# Side-chain swaps in a minibinder for a Colwellia acetyltransferase

The surface this binder covers, on a GNAT family N-acetyltransferase from an unclassified Colwellia, takes in an exposed strand edge, an aromatic patch on the sheet, and a neighboring loop and helix. Every structure here is predicted, and every change in binding is a model's assessment of those structures, with nothing measured.

Target: MSSTMIIRRYKDDDFEQLAEIYNTAHPDEFYREEGQFSLLPWTEDKHILALLDSSDVYVYEDGAILGFCGYLGRKINWLFVEPNARGKGVAAKLLSYIVPKLPSNAFLFVLKSNVRAIALYEKFGFVAQQEFMIDFQGRNIMLTKMIIKNLSSA

Starting 67-residue binder: LLKLSYTEYMLINLREMLEGIKNLPDPNSPKSKAQKEWVRKEIKIYEEKDKKEQAEKRRREGGGAPQ

In silico complex, binder last:
């Protein structure tokens, strides 16, 4: 069977599928943090549709949507993969697709404890620039700002 | 090590996002203008939240040292 994989722009009809991926994958980013966090589901987030509409969002589709990524201007806001589709290179393929489109000095924030995501971003040219300790829901968590050093023509 | 409230972190995040849009090759396209307006609106919301949180912190700490 030939591959049916495609990376394409997000459409409004995709929202529920992206919300399911986000709601199941986003908590996994906190697995190395102590305690439980109350994370807002996208179906209860009053601002998310406007943010999605303002962002450049792409989906990885192979029969079903298996992951998505998105950026607003220079900031990568999302890179999420359906948990059951992990190990298939979905995140790397999404980054391969969007990194050439990013302006210079594109950036993101990632949990310092998310060593797998950091390693992936480093593979694509992102470099840790700054760390923050933040009070999130009464707990101290460490975030790393990463910026891409790739030279891209403006 | 820099330690921030969540509100302070969100302001850094939003301000860097706004600066990033201003530095795009086409920062005045209809799309980029809408993006800047959305981010500016969010910045105002978080600035008011920060102002309230800083005022509450001063009240808890006595507002100032007696001299």
């Amino acid at each position: 069977m030939s591959s049916t994989m495609i990376i394409r722009r997000y459409k409004d009809d995709d929202f529920e599928q992206l919300a399911e991926i986000y709601n199941t994958a986003h908590p996994d980013e906190f697995y190395r943090e102590e305690g439980q966090f109350s994370l807002l589901p996208w179906t209860e987030d009053k601002h998310i549709l406007a943010l999605l509409d303002s962002s450049d969002v792409y989906v990885y589709e192979d029969g079903a949507i298996l992951g998505f990524c998105g950026y607003l201007g220079r900031k990568i806001n999302w890179l999420f993969v359906e948990p059951n589709a992990r190990g298939k290179g979905v995140a790397a393929k999404l980054l391969s697709y969007i990194v050439p489109k990013l302006p210079s000095n594109a950036f993101l924030f990632v949990l310092k404890s998310n060593v797998r995501a950091i390693a992936l971003y480093e593979k694509f040219g992102f470099v840790a620039q700054q760390e923050f300790m933040i009070d999130f829901q009464g707990r101290n968590i460490m975030l790393t700002k990463m910026i891409i050093k790739n030279l891209s023509s403006a | 090590l820099l330690k921030l409230s969540y509100t302070e972190y969100m302001l850094i995040n939003l301000r860097e996002m706004l600066e990033g849009i201003k530095n795009l090759p086409d920062p005045n396209s209809p799309k980029s203008k809408a993006q800047k307006e959305w981010v500016r609106k969010e910045i105002k919301i978080y600035e008011e939240k920060d102002k309230k949180e800083q005022a509450e912190k001063r009240r808890r700490e006595g507002g100032g040292a007696p001299q």

The binder's short first strand pairs with the target backbone at M133 and D135. Its first helix crosses target F109, F132 and K75, and its second reaches target L51 and S54. All swaps are in the binder. Each mutant is built on and compared with the working design, the best one so far.

## 1. I12L and L24I

I12L with L24I is expected to leave binding about the same. In the first helix, L12 keeps the contact with target F132 and adds F109. In the following loop, I24 only grazes target P103, which leucine rests against. Both swaps reshape a hydrophobic side chain without changing its size, and neither is kept.

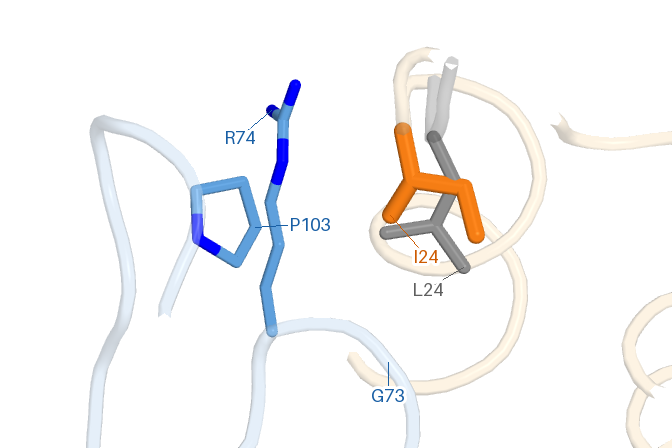
L24I near target G73, R74 and P103, with the old side chain gray, the new one orange and target residues blue. Dashes in these pictures mark polar contacts in a single prediction; the text goes by what most predictions agree on, which may be fewer bonds.

## 2. L1Q and I21V

Together, L1Q and I21V are expected to help, and this becomes the working design. The contacts don't explain why. At the N-terminus, polar Q1 loosens leucine's hold on target M133 and M142, while the shorter V21 in the first helix draws back from target L72. Binder W38 picks up target A50, but it also does so in mutant 1 without benefit.

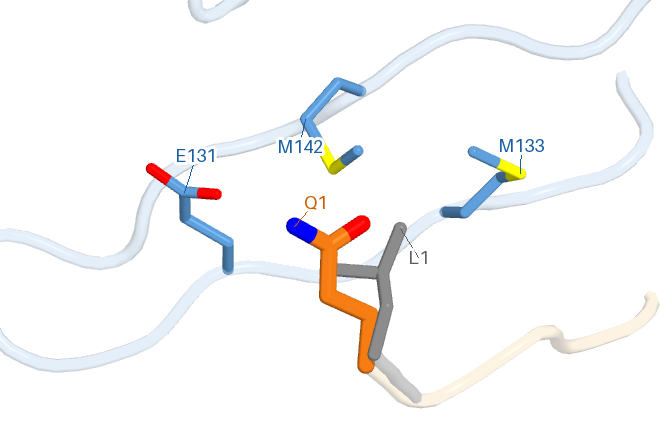
L1Q beside target E131, M133 and M142.

## 3. Y9F

Y9F alone is expected to help and is carried forward. The ring, in the first helix, still lies against target F109, I134 and L143, and now meets F132 too. These neighbors are all hydrophobic, so the likely explanation is that tyrosine's hydroxyl is costly to bury among them.

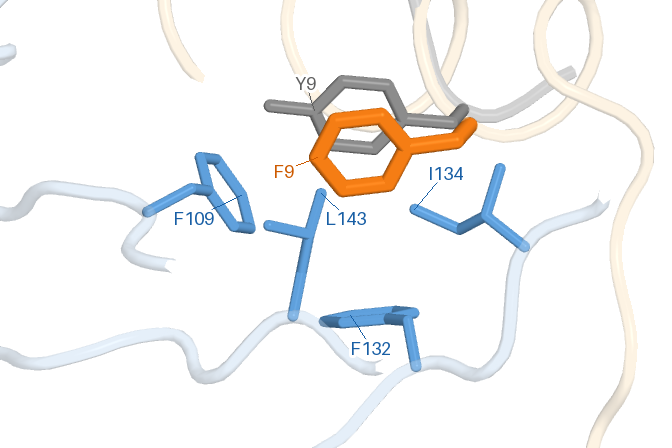
Y9F among target F109, F132, I134 and L143.

## 4. L2R, Y6H and E16R

The combination of L2R, Y6H and E16R is expected to hurt and is dropped. In the first helix, R16 gains a hydrogen bond to target Q130 but replaces a salt bridge to K145 with a like-charge pairing. H6 keeps target F136 and loses I134, while strand position 2 skims M133 as before. Repulsion and lost packing are both plausible causes.

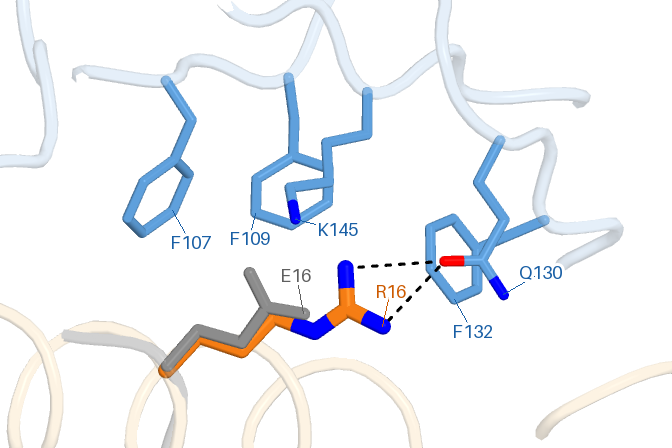
E16R with target F107, F109, Q130, F132 and K145.

## 5. S5D

S5D makes no real difference to predicted binding and is not kept. This loop position only brushes target I134 and D135, whether serine or aspartate, which probably explains why an acid is tolerated near D135. Binder K3 loses its hydrogen bond to target N140 at no apparent net cost.

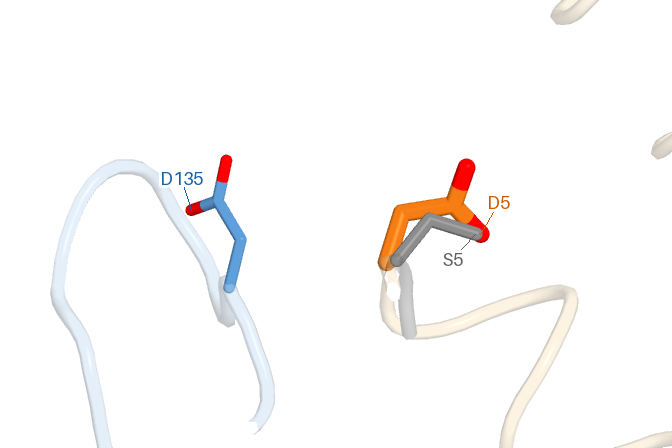
S5D next to target D135.

## 6. F9R, E16L and K31R

F9R, E16L and K31R together are expected to hurt badly, so they are discarded. The model cannot place this binder reliably, leaving only the old contacts to reason from. F9R puts a charge where a ring sits among hydrophobic residues, and E16L removes the acid paired with target K145. K31R retains the positive charge near target D56. The first two look more suspect, though none is isolated.

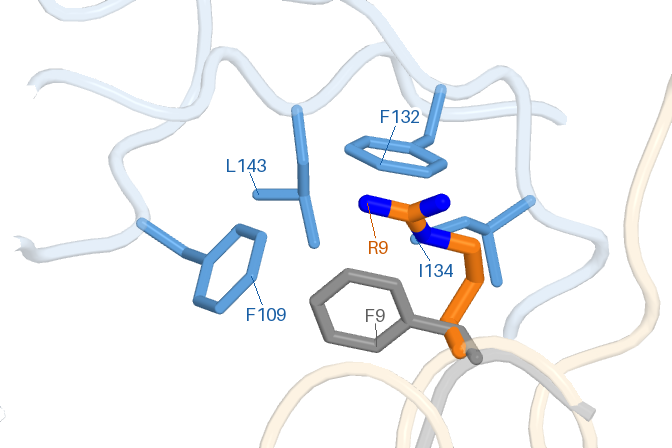
F9R, laid onto the earlier design's pose, with target F109, F132, I134 and L143.

## 7. N13D

With N13D, expected binding hardly moves, and the working design stands. This first-helix residue trades a hydrogen bond to target K75 for a salt bridge and stays against F109. The cost of stripping water from a carboxylate may offset the added attraction.

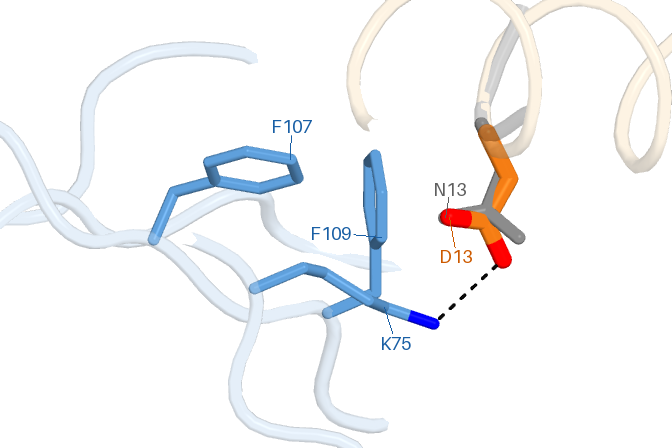
N13D with target K75, F107 and F109.

## 8. S5A, E16R and Q35D

Swapping in S5A, E16R and Q35D is expected to hurt a great deal, and none is kept. R16 again reaches target Q130 while facing the positive K145. In the second helix, D35 still touches target L72 but loses glutamine's hydrogen bond to the S54 backbone. A5 remains peripheral. Sharing E16R with mutant 4 makes that swap a suspect, but Q35D may contribute.

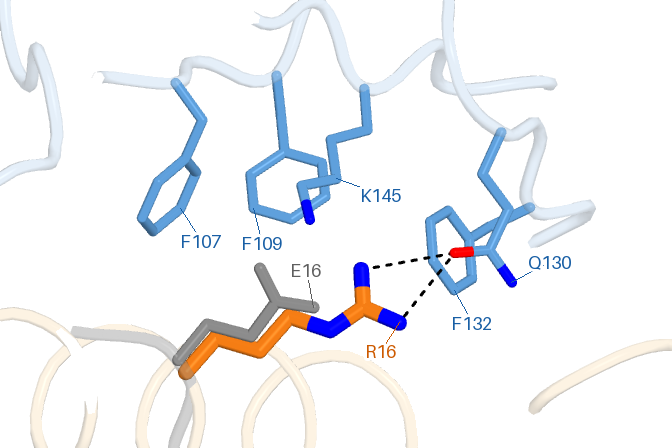
E16R near target F107, F109, Q130, F132 and K145.

## 9. I12F, Q35M and E42R

The expected effect of I12F, Q35M and E42R is neutral, so they are left behind. F12 spans target F109 and F132. M35 gives up the S54 hydrogen bond and lies along target S54, L72 and G73. Farther down the second helix, R42 hydrogen-bonds to target H47, which glutamate hardly reaches. Extra contacts do not guarantee a predicted gain.

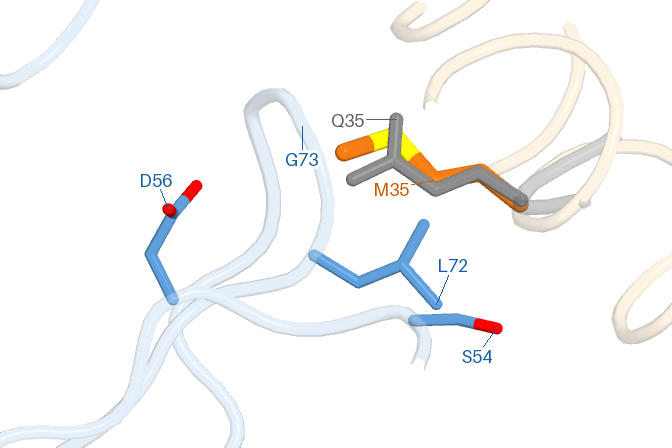
Q35M with target S54, D56, L72 and G73.

## 10. Q1N and E16D

Q1N plus E16D is expected neither to help nor to hurt, and is not adopted. Both shorten a side chain by one carbon. N1 loses its faint hold on the target, while D16 preserves the F107 contact and the K145 salt bridge. This suggests that charge matters more than length at position 16.

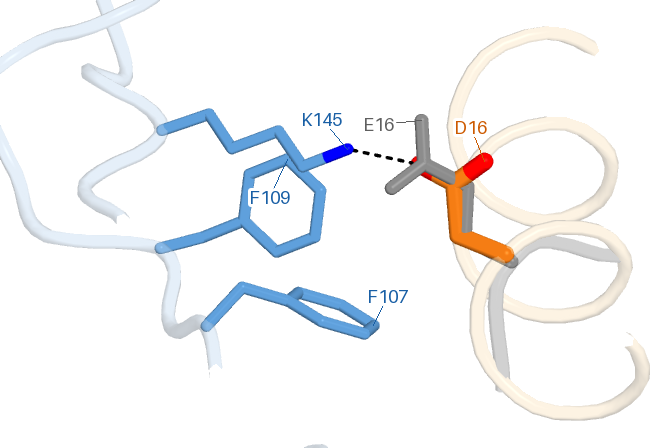
E16D beside target F107, F109 and K145.

## 11. L4V, L24V and E42M

Predicted binding holds steady with L4V, L24V and E42M, and the working design is unchanged. V4 loses target F132 but keeps its backbone hydrogen bonds to M133 and D135. V24 lets go of target G73 and P103, while M42 settles against H47. Binder L2 gains target F132 and a backbone bond to E131, which may compensate.

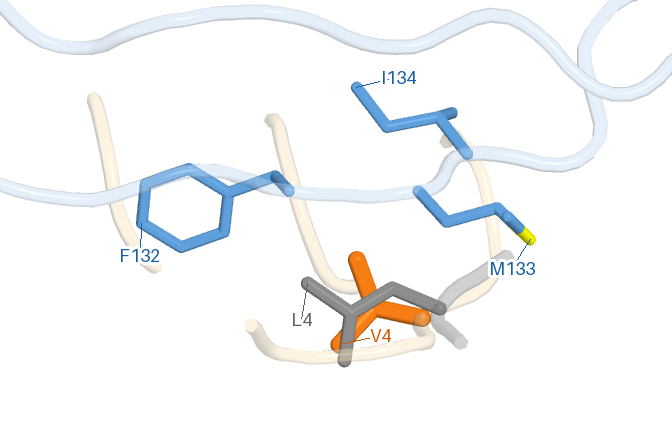
L4V alongside target F132, M133 and I134.

## 12. Q1D and V21A

Q1D with V21A is expected to hurt severely and is set aside. D1 has no lasting target contact, but neither does N1 in the neutral mutant 10. A21 loses a light touch on target G73, and binder N23 loses its backbone hydrogen bond to R74. Alanine may undersupport the helix end, or the new acid may be unfavorable. These modest contact changes don't account well for so large a drop.

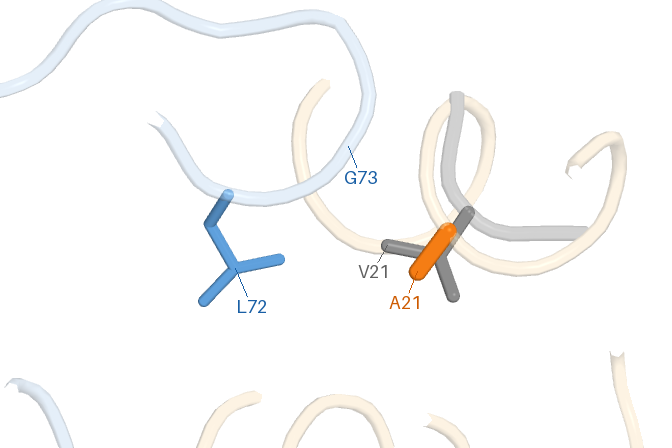
V21A near target L72 and G73.

## 13. F9Y and P27A

Pairing F9Y with P27A is expected to hurt, so F9 and P27 stay. Tyrosine returns its hydroxyl to the hydrophobic patch and loses target F132. Loop position 27 has no stable target contact either way. Removing proline could affect the loop, but the result agrees with the preference for phenylalanine isolated in mutant 3.

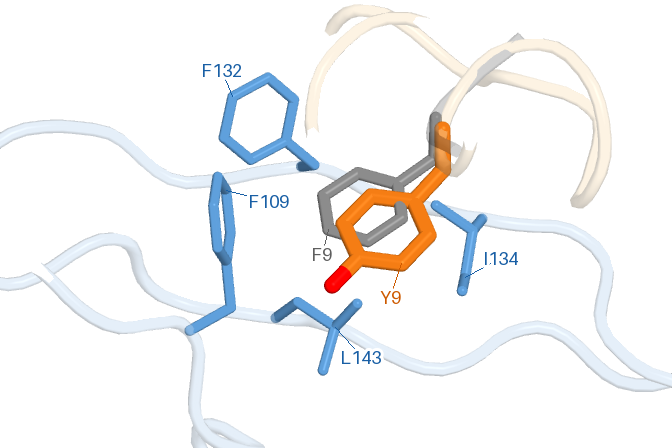
F9Y among target F109, F132, I134 and L143.

## 14. L4F and L24I

No appreciable change is expected from L4F and L24I, and neither is retained. F4 keeps leucine's contact with target F132 and the same backbone pairing, while I24 only skims target R74 and P103. Considering mutant 11 as well, position 4 seems to accept hydrophobic side chains of quite different sizes.

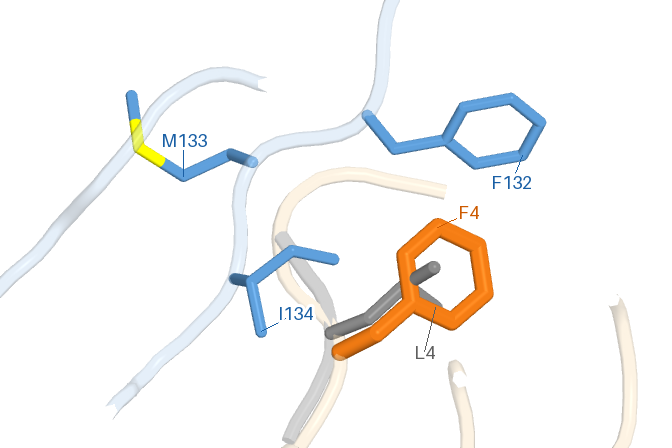
L4F alongside target F132, M133 and I134.

## 15. K3R and N13R

K3R and N13R come out level in predicted binding, and the working design stays. On the strand, R3 forms a salt bridge with target D135 and keeps the N140 hydrogen bond. R13 still lies against target F109 but brings a like charge to K75 in place of a hydrogen bond. The effects may cancel, or both may be small.

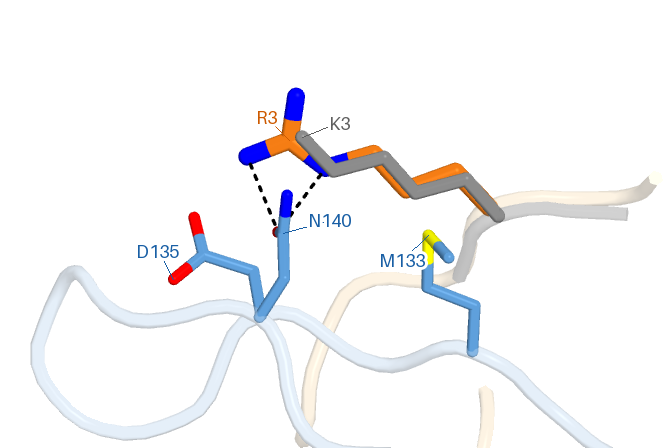
K3R with target M133, D135 and N140.

## 16. Q1L, M17H and V39Y

Q1L, M17H and V39Y together are expected to help, giving a new working design in a shifted pose. The restored L1 lies against target E131, F132, M133 and M142. In the first helix, H17 keeps methionine's contact with target L72, adds L51, and hydrogen-bonds to K75 and N77. Y39, in the second helix, only brushes target A50, L51, S54 and L72.

Elsewhere, binder M10 reaches target H47, I12 leaves F132, and E16 exchanges K145 for R74. Histidine looks well suited to a site that is part greasy and part polar, but no single swap can take the credit.

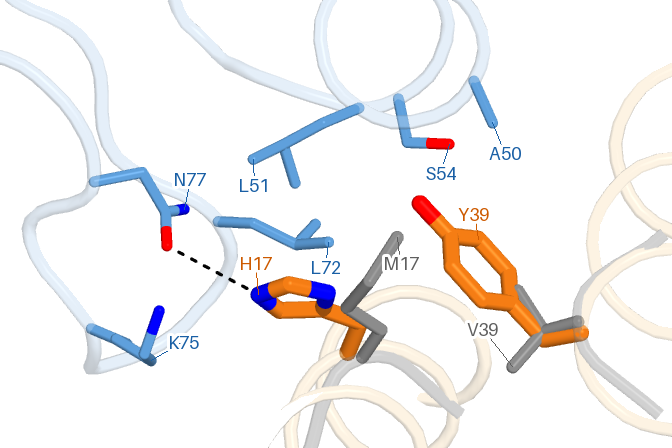
M17H and V39Y, with the old binder laid onto the new pose, near target A50, L51, S54, L72, K75 and N77.

## The resulting design

Mutant 16 is the best overall: LLKLSYTEFMLINLREHLEGVKNLPDPNSPKSKAQKEWYRKEIKIYEEKDKKEQAEKRRREGGGAPQ

It differs from the start by Y9F, M17H, I21V and V39Y. Its interface is confidently modelled, and its predicted binding is far better than the starting design's.

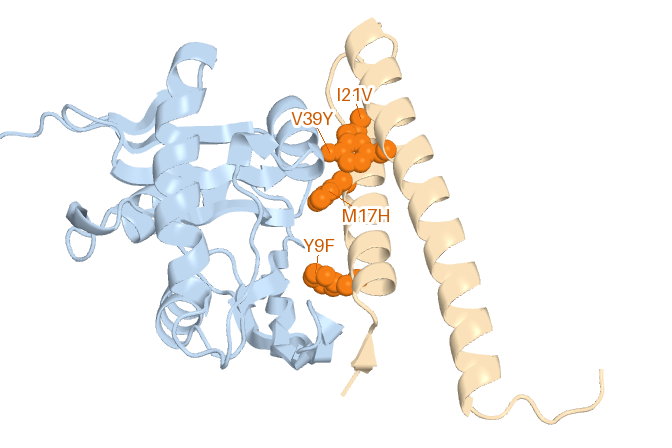
The whole final complex, with the target pale blue, the binder pale orange and side chains that differ from the start as orange spheres.

## What this target wants

The predictions favor a binder strand paired with the target backbone at E131, M133 and D135, with hydrophobic side chains at positions 2 and 4 covering target F132. The clearest preference is phenylalanine at binder position 9, against target F109, I134 and L143. Nearby, binder Y6 covers target F136.

Along the first helix, the favored design has an acid at 16 near a target lysine or arginine, and a histidine at 17 that both packs and hydrogen-bonds. On the second helix, W38 lies against target K46, H47 and A50, with K31 and Q35 engaging target D53 and E42 pairing with K46. Binder positions 5, 12, 13 and 24 appear tolerant.

The predictions argue against a hydroxyl at position 9. With less certainty, because these swaps come in groups, they also discourage a charge at 9, loss of the acid at 16, aspartate at 1 or 35, and alanine at 21.